# Designing a minibinder for a thioredoxin-dependent peroxiredoxin

The target is a thioredoxin-dependent peroxiredoxin.

Target sequence: MKPGDKVEDFTLQNQDGEDVSLSNFKGSPVVLFFYPRADTPGCTIESCGFRDAFKKFQKEGIVVLGISRDTVKAQKKFKDKYDLPYDLLADDEMTLINRYDLIKPKNMYGKLVKGVKRTTYLIGPDQRLIHIFEDVKPEGHAEEVLALLKKQSKKD

Starting binder: GKKYTKEEIKKLLFKLLMKLYFPGFDEKKALKEAKVIAKIMKENEGDEELREDLEEAFMNFLMELHDKYKNSKSKKIKEILKILFEILFGV

Computed backbone of the complex, before any changes:
């Protein structure tokens, strides 16, 4: 998938067991950020970064969605623990993670480990891909995303 | 001998890994903490379910820390990371 492509619709349950579809957000830009596993150091830093910046995203009408392979229950626990103000989607069957090819093997000290790539998709109000942030560094990422979307808005 | 629960071990690792992510940590103290956790894991050698749970929880972030410090000249940081990988690999 590349910028300009229409993003294929999907439906996943949020932390409350409610169905959430990408198509629900027609007319709004969507930030779809993938993290490897709820309630781990990097995922906590990244998710709290989006929490701390959330009012700025709301002011711009931007929808923020977190996604991982965690269950609905685990996402609810994570959301409540850190007071995250946006939905966390449970991709526990790895449907979207596999569609986007986010699990990559990596050699660490001669052993092969499967890592989930920390990746963020920016989706426009027309449901077309704007940008992909690959190999995301958790700290400062929410600001990085907001800066890109503001720059995009200024050019329009 | 203090006995550590799985959750206590996870908490120790979480706190150490979070500390390593931000600059300015005490490298000597962090190395000592890593060695304490390594000793705890050696005393639990053979508990493969514990090791697998820790790997599932922390390996992704440990790989990100390794990348963060790949150009570091600090011998202590490199030793800390090696110890943490050995904990998760079960060596």
């Amino acid at each position: 998938m590349k910028p300009g492509d229409k993003v294929e619709d999907f439906t996943l349950q949020n932390q409350d067991g409610e169905d959430v579809s990408l198509s629900n957000f027609k007319g709004s830009p969507v930030v779809l950020f993938f993290y490897p596993r709820a309630d781990t150091p990097g995922c906590t830093i990244e998710s709290c970064g989006f929490r701390d910046a959330f009012k700025k995203f709301q002011k711009e009408g931007i929808v923020v969605l977190g996604i991982s392979r965690d269950t609905v229950k685990a996402q609810k626990k994570f959301k409540d623990k850190y007071d995250l103000p946006y939905d966390l989607l449970a991709d526990d069957e790895m449907t979207l993670i596999n569609r986007y090819d986010l699990i990559k093997p990596k050699n660490m000290y001669g052993k092969l480990v499967k890592g989930v790539k920390r990746t963020t998709y920016l989706i426009g109000p027309d449901q077309r891909l704007i940008h992909i942030f690959e190999d995301v560094k958790p700290e400062g990422h929410a600001e990085e995303v907001l800066a890109l979307l503001k720059k995009q808005s200024k050019k329009d | 001998g203090k006995k550590y629960t799985k959750e206590e071990i996870k908490k120790l690792l979480f706190k150490l890994l979070m500390k390593l992510y931000f600059p300015g940590f005490d490298e000597k103290k962090a190395l000592k903490e890593a060695k304490v956790i390594a000793k705890i894991m050696k005393e639990n050698e053979g508990d493969e379910e514990l090791r697998e749970d820790l790997e599932e929880a922390f390996m992704n972030f440990l790989m990100e820390l390794h990348d963060k410090y790949k150009n570091s000249k600090s011998k202590k940081i490199k030793e800390i990371l090696k110890i943490l990988f050995e904990i998760l690999f079960g060596v």

All the structures and binding outcomes here come from computation, and none has been measured.

## 1. F85I

In the starting binder, our first parent, F85 on helix 4 rests against the target's M108 and Y109. Replacing it with isoleucine is expected to reduce affinity. I85 still reaches both residues, but a compact, branched side chain probably covers them less well than a flat aromatic ring. The parent keeps F85.

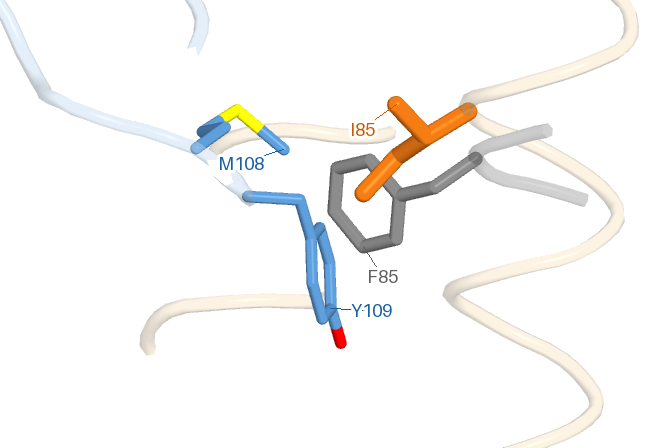
F85I beside target M108 and Y109, with the old side chain in gray, the new one in orange and target residues in blue. Dashes in these pictures mark polar contacts in a single prediction; the text follows the consensus of the predictions, so the two can differ.

## 2. M63E

This variant puts glutamate in place of M63, a helix 3 residue nestled among the target's K106, M108, V113 and G115. The modelled interaction gets weaker, and M63 stays. The variant cannot be placed reliably on the target, so its contacts are unknown. Burying a carboxylate against this largely nonpolar patch is likely to be costly, even with a lysine nearby.

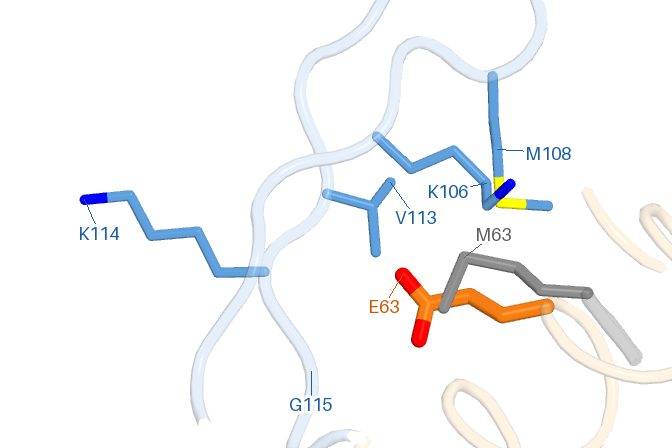
M63E with target K106, M108, V113, K114 and G115.

## 3. F85V

Valine now replaces the binder's F85, the ring lying against target M108 and Y109. The result is a predicted loss, so the parent is unchanged. No dependable binding geometry emerges, but valine is even smaller than isoleucine and plausibly leaves the same surface poorly covered.

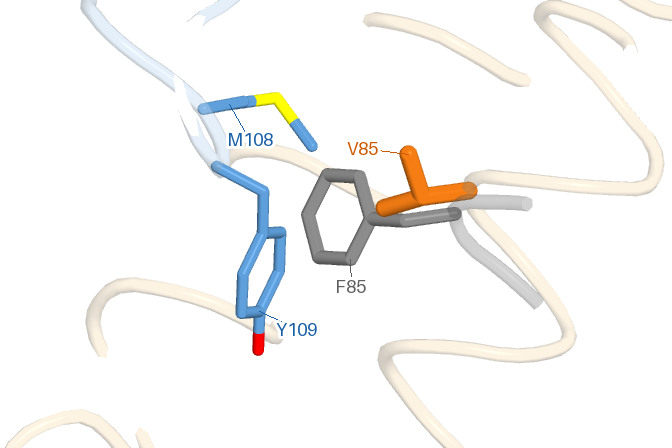
F85V next to target M108 and Y109.

## 4. E55D

E55, on helix 3, has no consistent contact with the target, and aspartate shortens it by one carbon while keeping its charge. The replacement is expected to reduce affinity and is dropped. The variant's placement is uncertain, and contacts do not explain the result. One possibility is that aspartate, a poorer helix former than glutamate, unsettles helix 3.

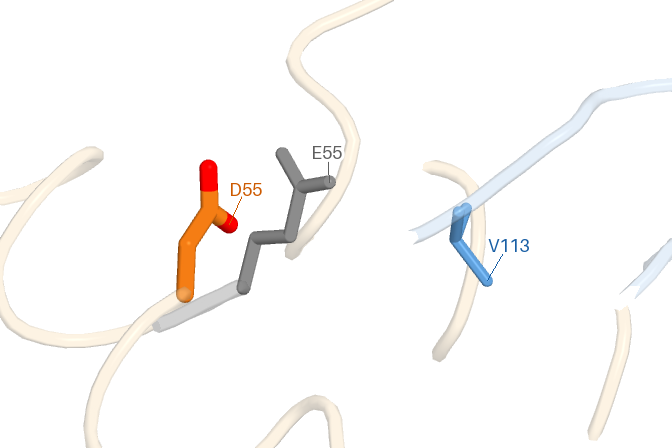
E55D shown with target V113.

## 5. F22Y

F22 sits in a binder loop and touches the target's I45 and E139. Tyrosine adds a hydroxyl to its ring. Predicted affinity stays about the same, and the parent retains F22. Y22 meets the same two residues, suggesting that the ring does the work and the hydroxyl adds little.

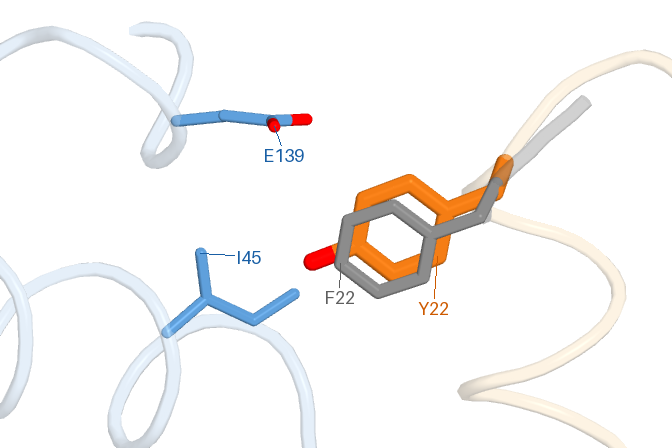
F22Y alongside target I45 and E139.

## 6. V91Q

The binder's last residue, V91, makes no lasting contact with the target. With glutamine in its place, the modelled interaction gets stronger, and this variant becomes the parent. Q91 only brushes target K111, hardly enough to account for the change. A polar side chain may simply suit a chain end near a lysine better than a greasy one.

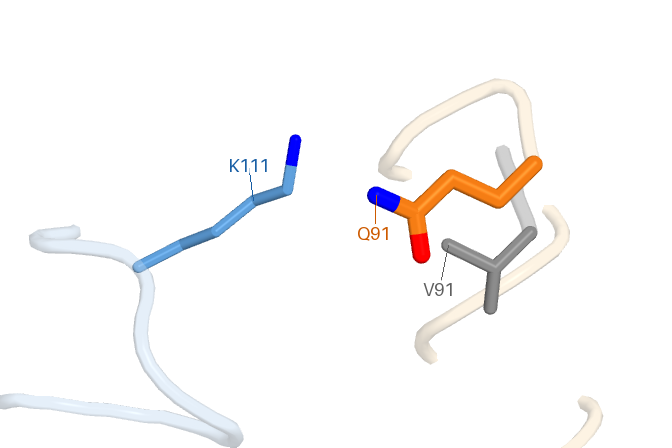
V91Q near target K111.

## 7. L81V

L81, on helix 4, just grazes the target's Y109. Exchanging it for valine brings a predicted loss, and leucine stays. V81 makes similarly faint contact, so the interface offers no clear explanation. Valine branches close to the backbone and fits helices less comfortably than leucine, which could disturb this part of the binder.

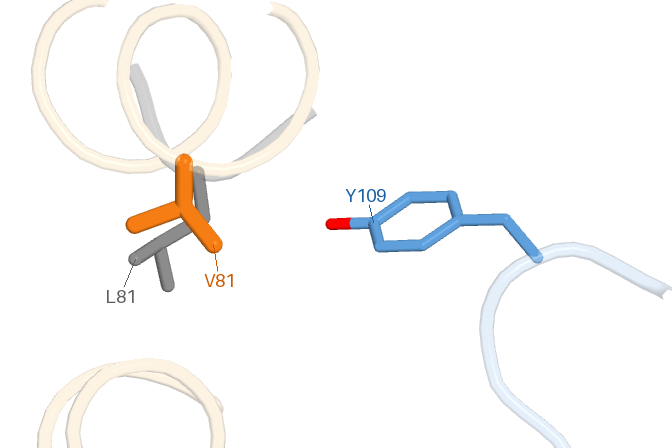
L81V with target Y109.

## 8. F14L

On helix 1, F14 lies against the target's T40 and P41, where a loop runs into a helix. This variant substitutes leucine. The modelled interaction gets much weaker, and the replacement is discarded.

There is no trustworthy bound arrangement to inspect. Aromatic rings often stack well against proline, however, and leucine may lack the reach and flat face needed here, despite being hydrophobic.

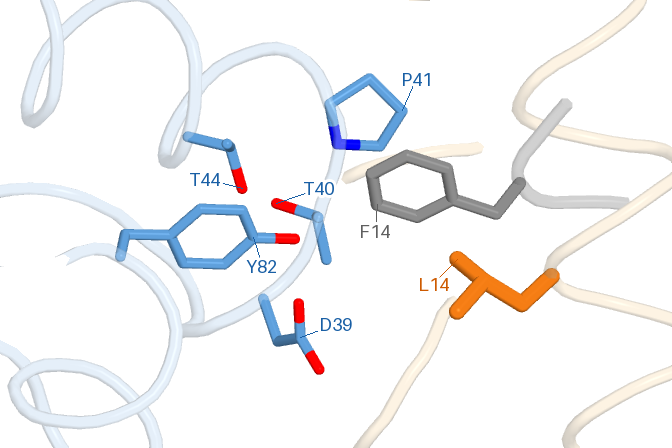
F14L with target D39, T40, P41, T44 and Y82.

## 9. F85L

Here leucine takes over from the binder's F85, which contacts target M108 and Y109. Affinity is expected to fall, so F85 remains. L85 touches both residues and also target K111, while the binder's L81 settles against Y109. Reaching more neighbors need not mean fitting them better. Since leucine is a good helix former, the missing ring looks like the likelier cause.

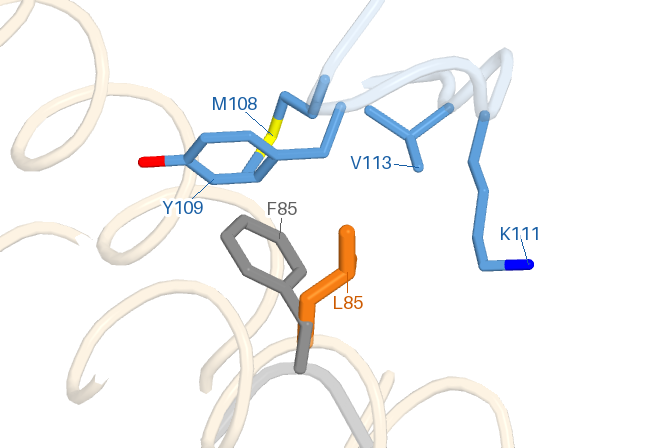
F85L among target M108, Y109, K111 and V113.

## 10. F89N

One turn along helix 4, F89 leans on the target's M108, K111 and V113. Replacing it with the small, polar asparagine gives a predicted gain. The new parent carries F89N together with V91Q.

N89 has only a glancing contact with target K111, so new contacts do not explain the improvement. Perhaps a second bulky ring crowds the surface beside the binder's F85, and removing it lets the helix sit more comfortably.

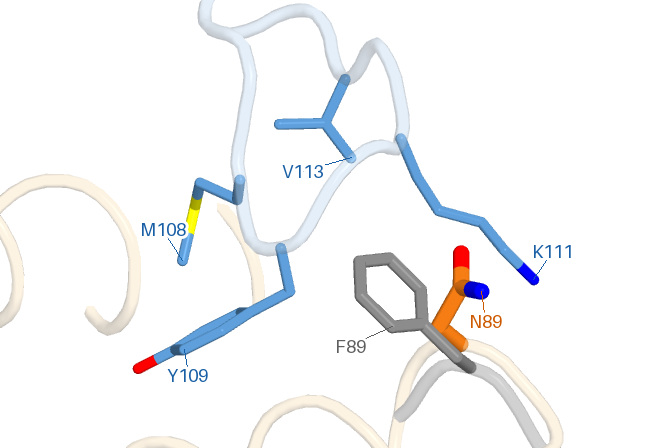
F89N with target M108, Y109, K111 and V113.

## 11. F61D

F61, on helix 3, presses against the target's P41 and G42. This variant trades its ring for a short, negatively charged aspartate. The replacement is expected to enhance affinity greatly, and it joins F89N and V91Q in the parent.

D61 still touches P41 and now forms a hydrogen bond to the backbone of G42. These target residues begin a helix, where free backbone NH groups and a partial positive charge typically welcome an anion. Aspartate probably satisfies a polar site that phenylalanine could only cover.

The binder's other contacts shift too. M18 gains target T44, and Y21 gains target P41 and G42. Both Y21 and F22 lose contact with target E139, including Y21's hydrogen bond to its backbone.

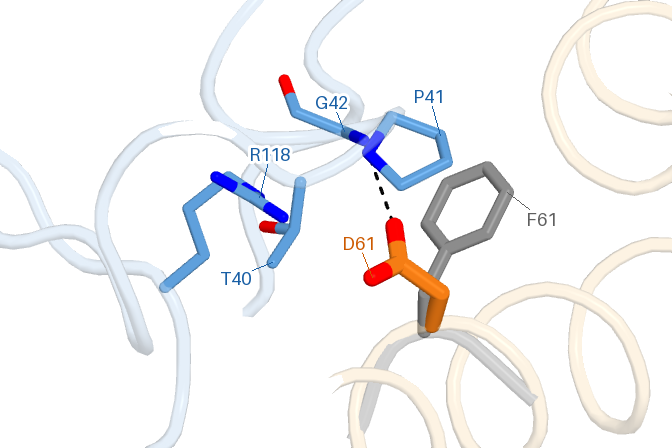
F61D beside target T40, P41, G42 and R118.

## 12. A57Y

The small A57 on helix 3 scarcely reaches the target's R37 and T40. With the much larger tyrosine there, the modelled interaction is about as strong as before, and the parent keeps alanine. Y57 lies against target R37, D39 and T40 and hydrogen-bonds to the D39 backbone. The cost of ordering a large side chain and displacing water from this polar loop may cancel the benefit.

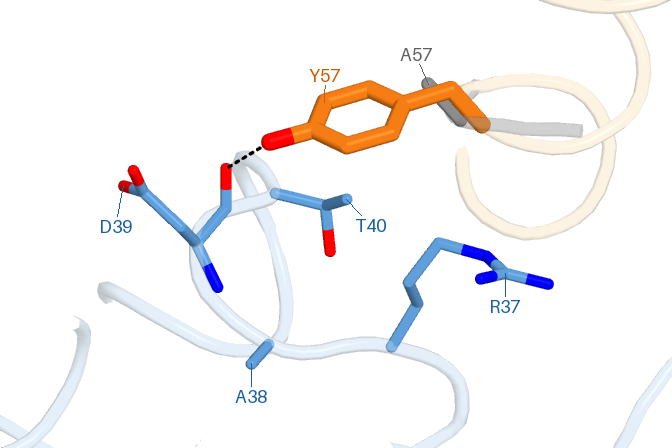
A57Y along target R37, A38, D39 and T40.

## 13. E64V

E64, also on helix 3, forms a salt bridge with the target's R118. Putting valine there produces a large predicted loss, so glutamate stays.

The bridge is gone, and V64 merely skims target P138. The binder's N60 also loses contact with target G115, and its H66 loses a hydrogen bond to target K106. The charge pair therefore seems to help position this whole stretch of helix, though valine's weak helix preference may contribute.

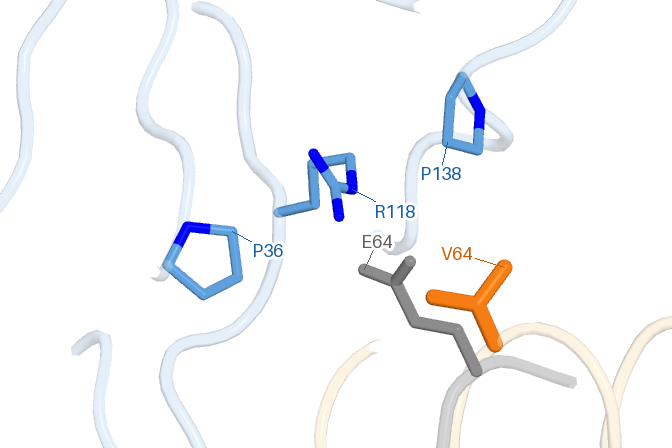
E64V with target P36, R118 and P138.

## 14. N60D

N60, on helix 3, touches the target's P36 and G115 and hydrogen-bonds to the backbone of V116. Aspartate offers nearly the same shape with a negative charge. Predicted affinity hardly moves, and N60 is retained. D60 loses G115 but keeps P36 and the hydrogen bond, which suggests that a side-chain oxygen from either residue can serve as the acceptor.

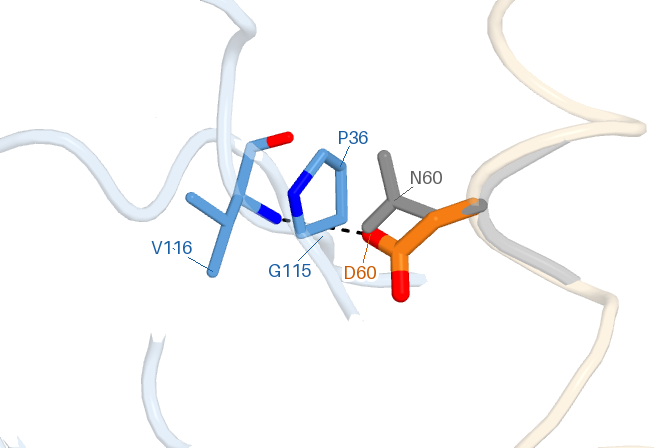
N60D next to target P36, G115 and V116.

## 15. E86K

E86, on helix 4, has no regular partner on the target, and lysine reverses its charge. There is no clear predicted gain or loss, and the parent stands. K86 finds no partner either, so the position probably faces solvent, where either charge is acceptable.

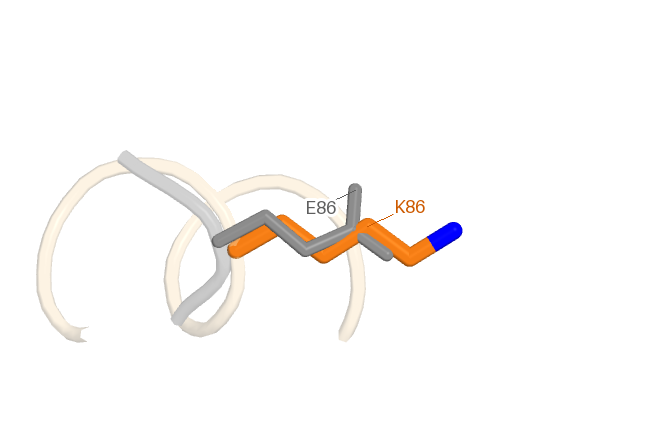
E86K, with no target residue close enough to be drawn.

## 16. F22Y

In the current parent, the loop residue F22 touches only the target's I45, giving tyrosine a different setting from that of variant 5. The modelled interaction is essentially unchanged, and F22 stays. Y22 rests on I45 just as phenylalanine does, so the hydroxyl appears dispensable in both settings.

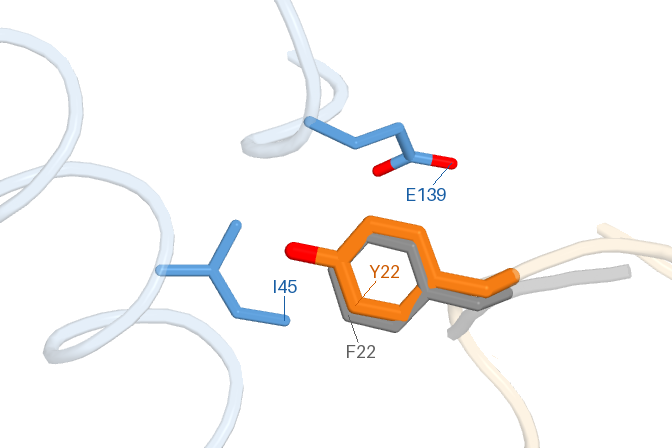
F22Y shown with target I45 and E139.

## 17. F85L

The binder's F85 now spans target M108, Y109, K111 and V113, and leucine is tried in this new context. It is expected to reduce affinity and is not kept.

Of those four partners, L85 holds only Y109. The binder's H66 also loses its packing and hydrogen bond with target K106, and its K82 loses target Y109. The ring may help seat its neighbors as well as cover the patch itself.

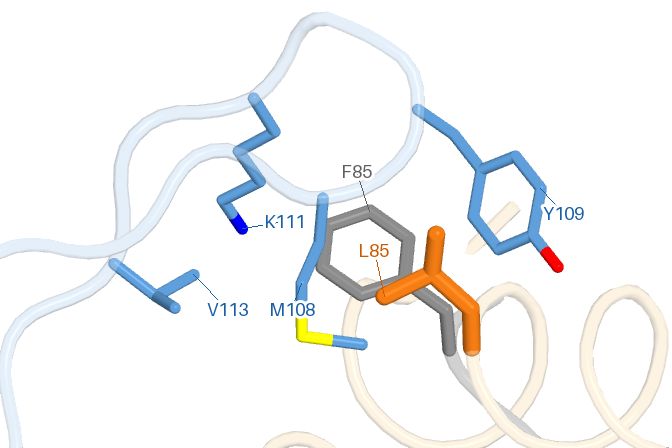
F85L beside target M108, Y109, K111 and V113.

## 18. F85E

This variant replaces the binder's F85 with glutamate, bringing a charge to where the ring meets target M108, Y109, K111 and V113. The modelled interaction weakens, leaving the parent as it is.

E85 touches target Y109 and hydrogen-bonds to it. The binder's E55 gains a salt bridge with target K111, although its R51 comes close to that same positive charge. Meanwhile, binder N60 loses target G115 and the bond to V116, and binder M63 loses target K114. The new polar contacts apparently cannot make up for the lost packing.

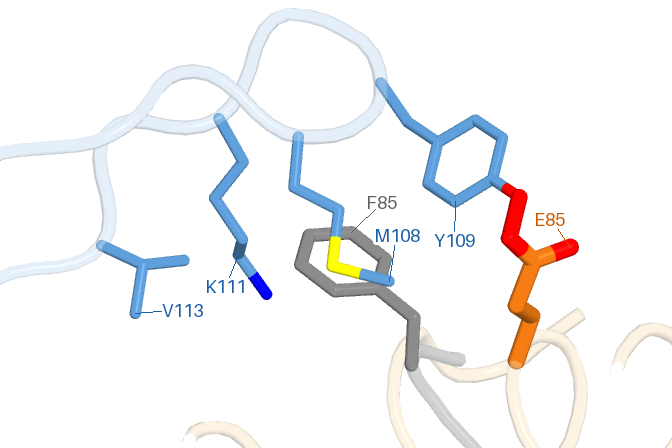
F85E among target M108, Y109, K111 and V113.

## The resulting binder

The best design overall is variant 11, which carries F61D, F89N and V91Q. It shows a large predicted gain over the starting binder, and its interface is modelled with confidence.

Final binder: GKKYTKEEIKKLLFKLLMKLYFPGFDEKKALKEAKVIAKIMKENEGDEELREDLEEAFMNDLMELHDKYKNSKSKKIKEILKILFEILNGQ

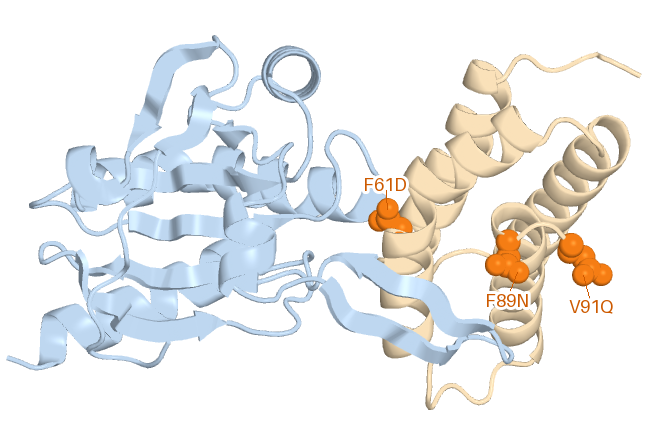
The whole final complex, with the target in pale blue, the binder in pale orange and side chains that differ from the start as orange spheres.

## What this target wants from a binder

Around the target helix that begins at P41, the predictions favor a short, acidic side chain with hydrophobic neighbors. Binder D61 bonds to the target's G42 backbone, while binder F14 covers target T40 and P41, a role leucine fills poorly. The binder's L17, M18, Y21, F22 and F58 complete the packing from P41 to I45, and either phenylalanine or tyrosine serves at position 22.

Along helix 3, they favor glutamate at 64 to pair with target R118, asparagine or aspartate at 60 to meet the V116 backbone, and nonpolar methionine at 63 against the target's strands. The final model also has salt bridges from binder E56, D67 and K68 to target R37, K106 and E139 respectively, though no variant tests them.

At the target's M108 and Y109, the predictions favor phenylalanine at binder position 85 over every alternative tried, with polar residues nearby at 89 and 91. They argue against shrinking the rings at 14 and 85, placing glutamate at 63 or 85, giving up the acid at 64, or keeping phenylalanine at 61 or 89. They also favor leaving E55 and L81 in place, since even conservative replacements at these peripheral helix positions are expected to reduce affinity.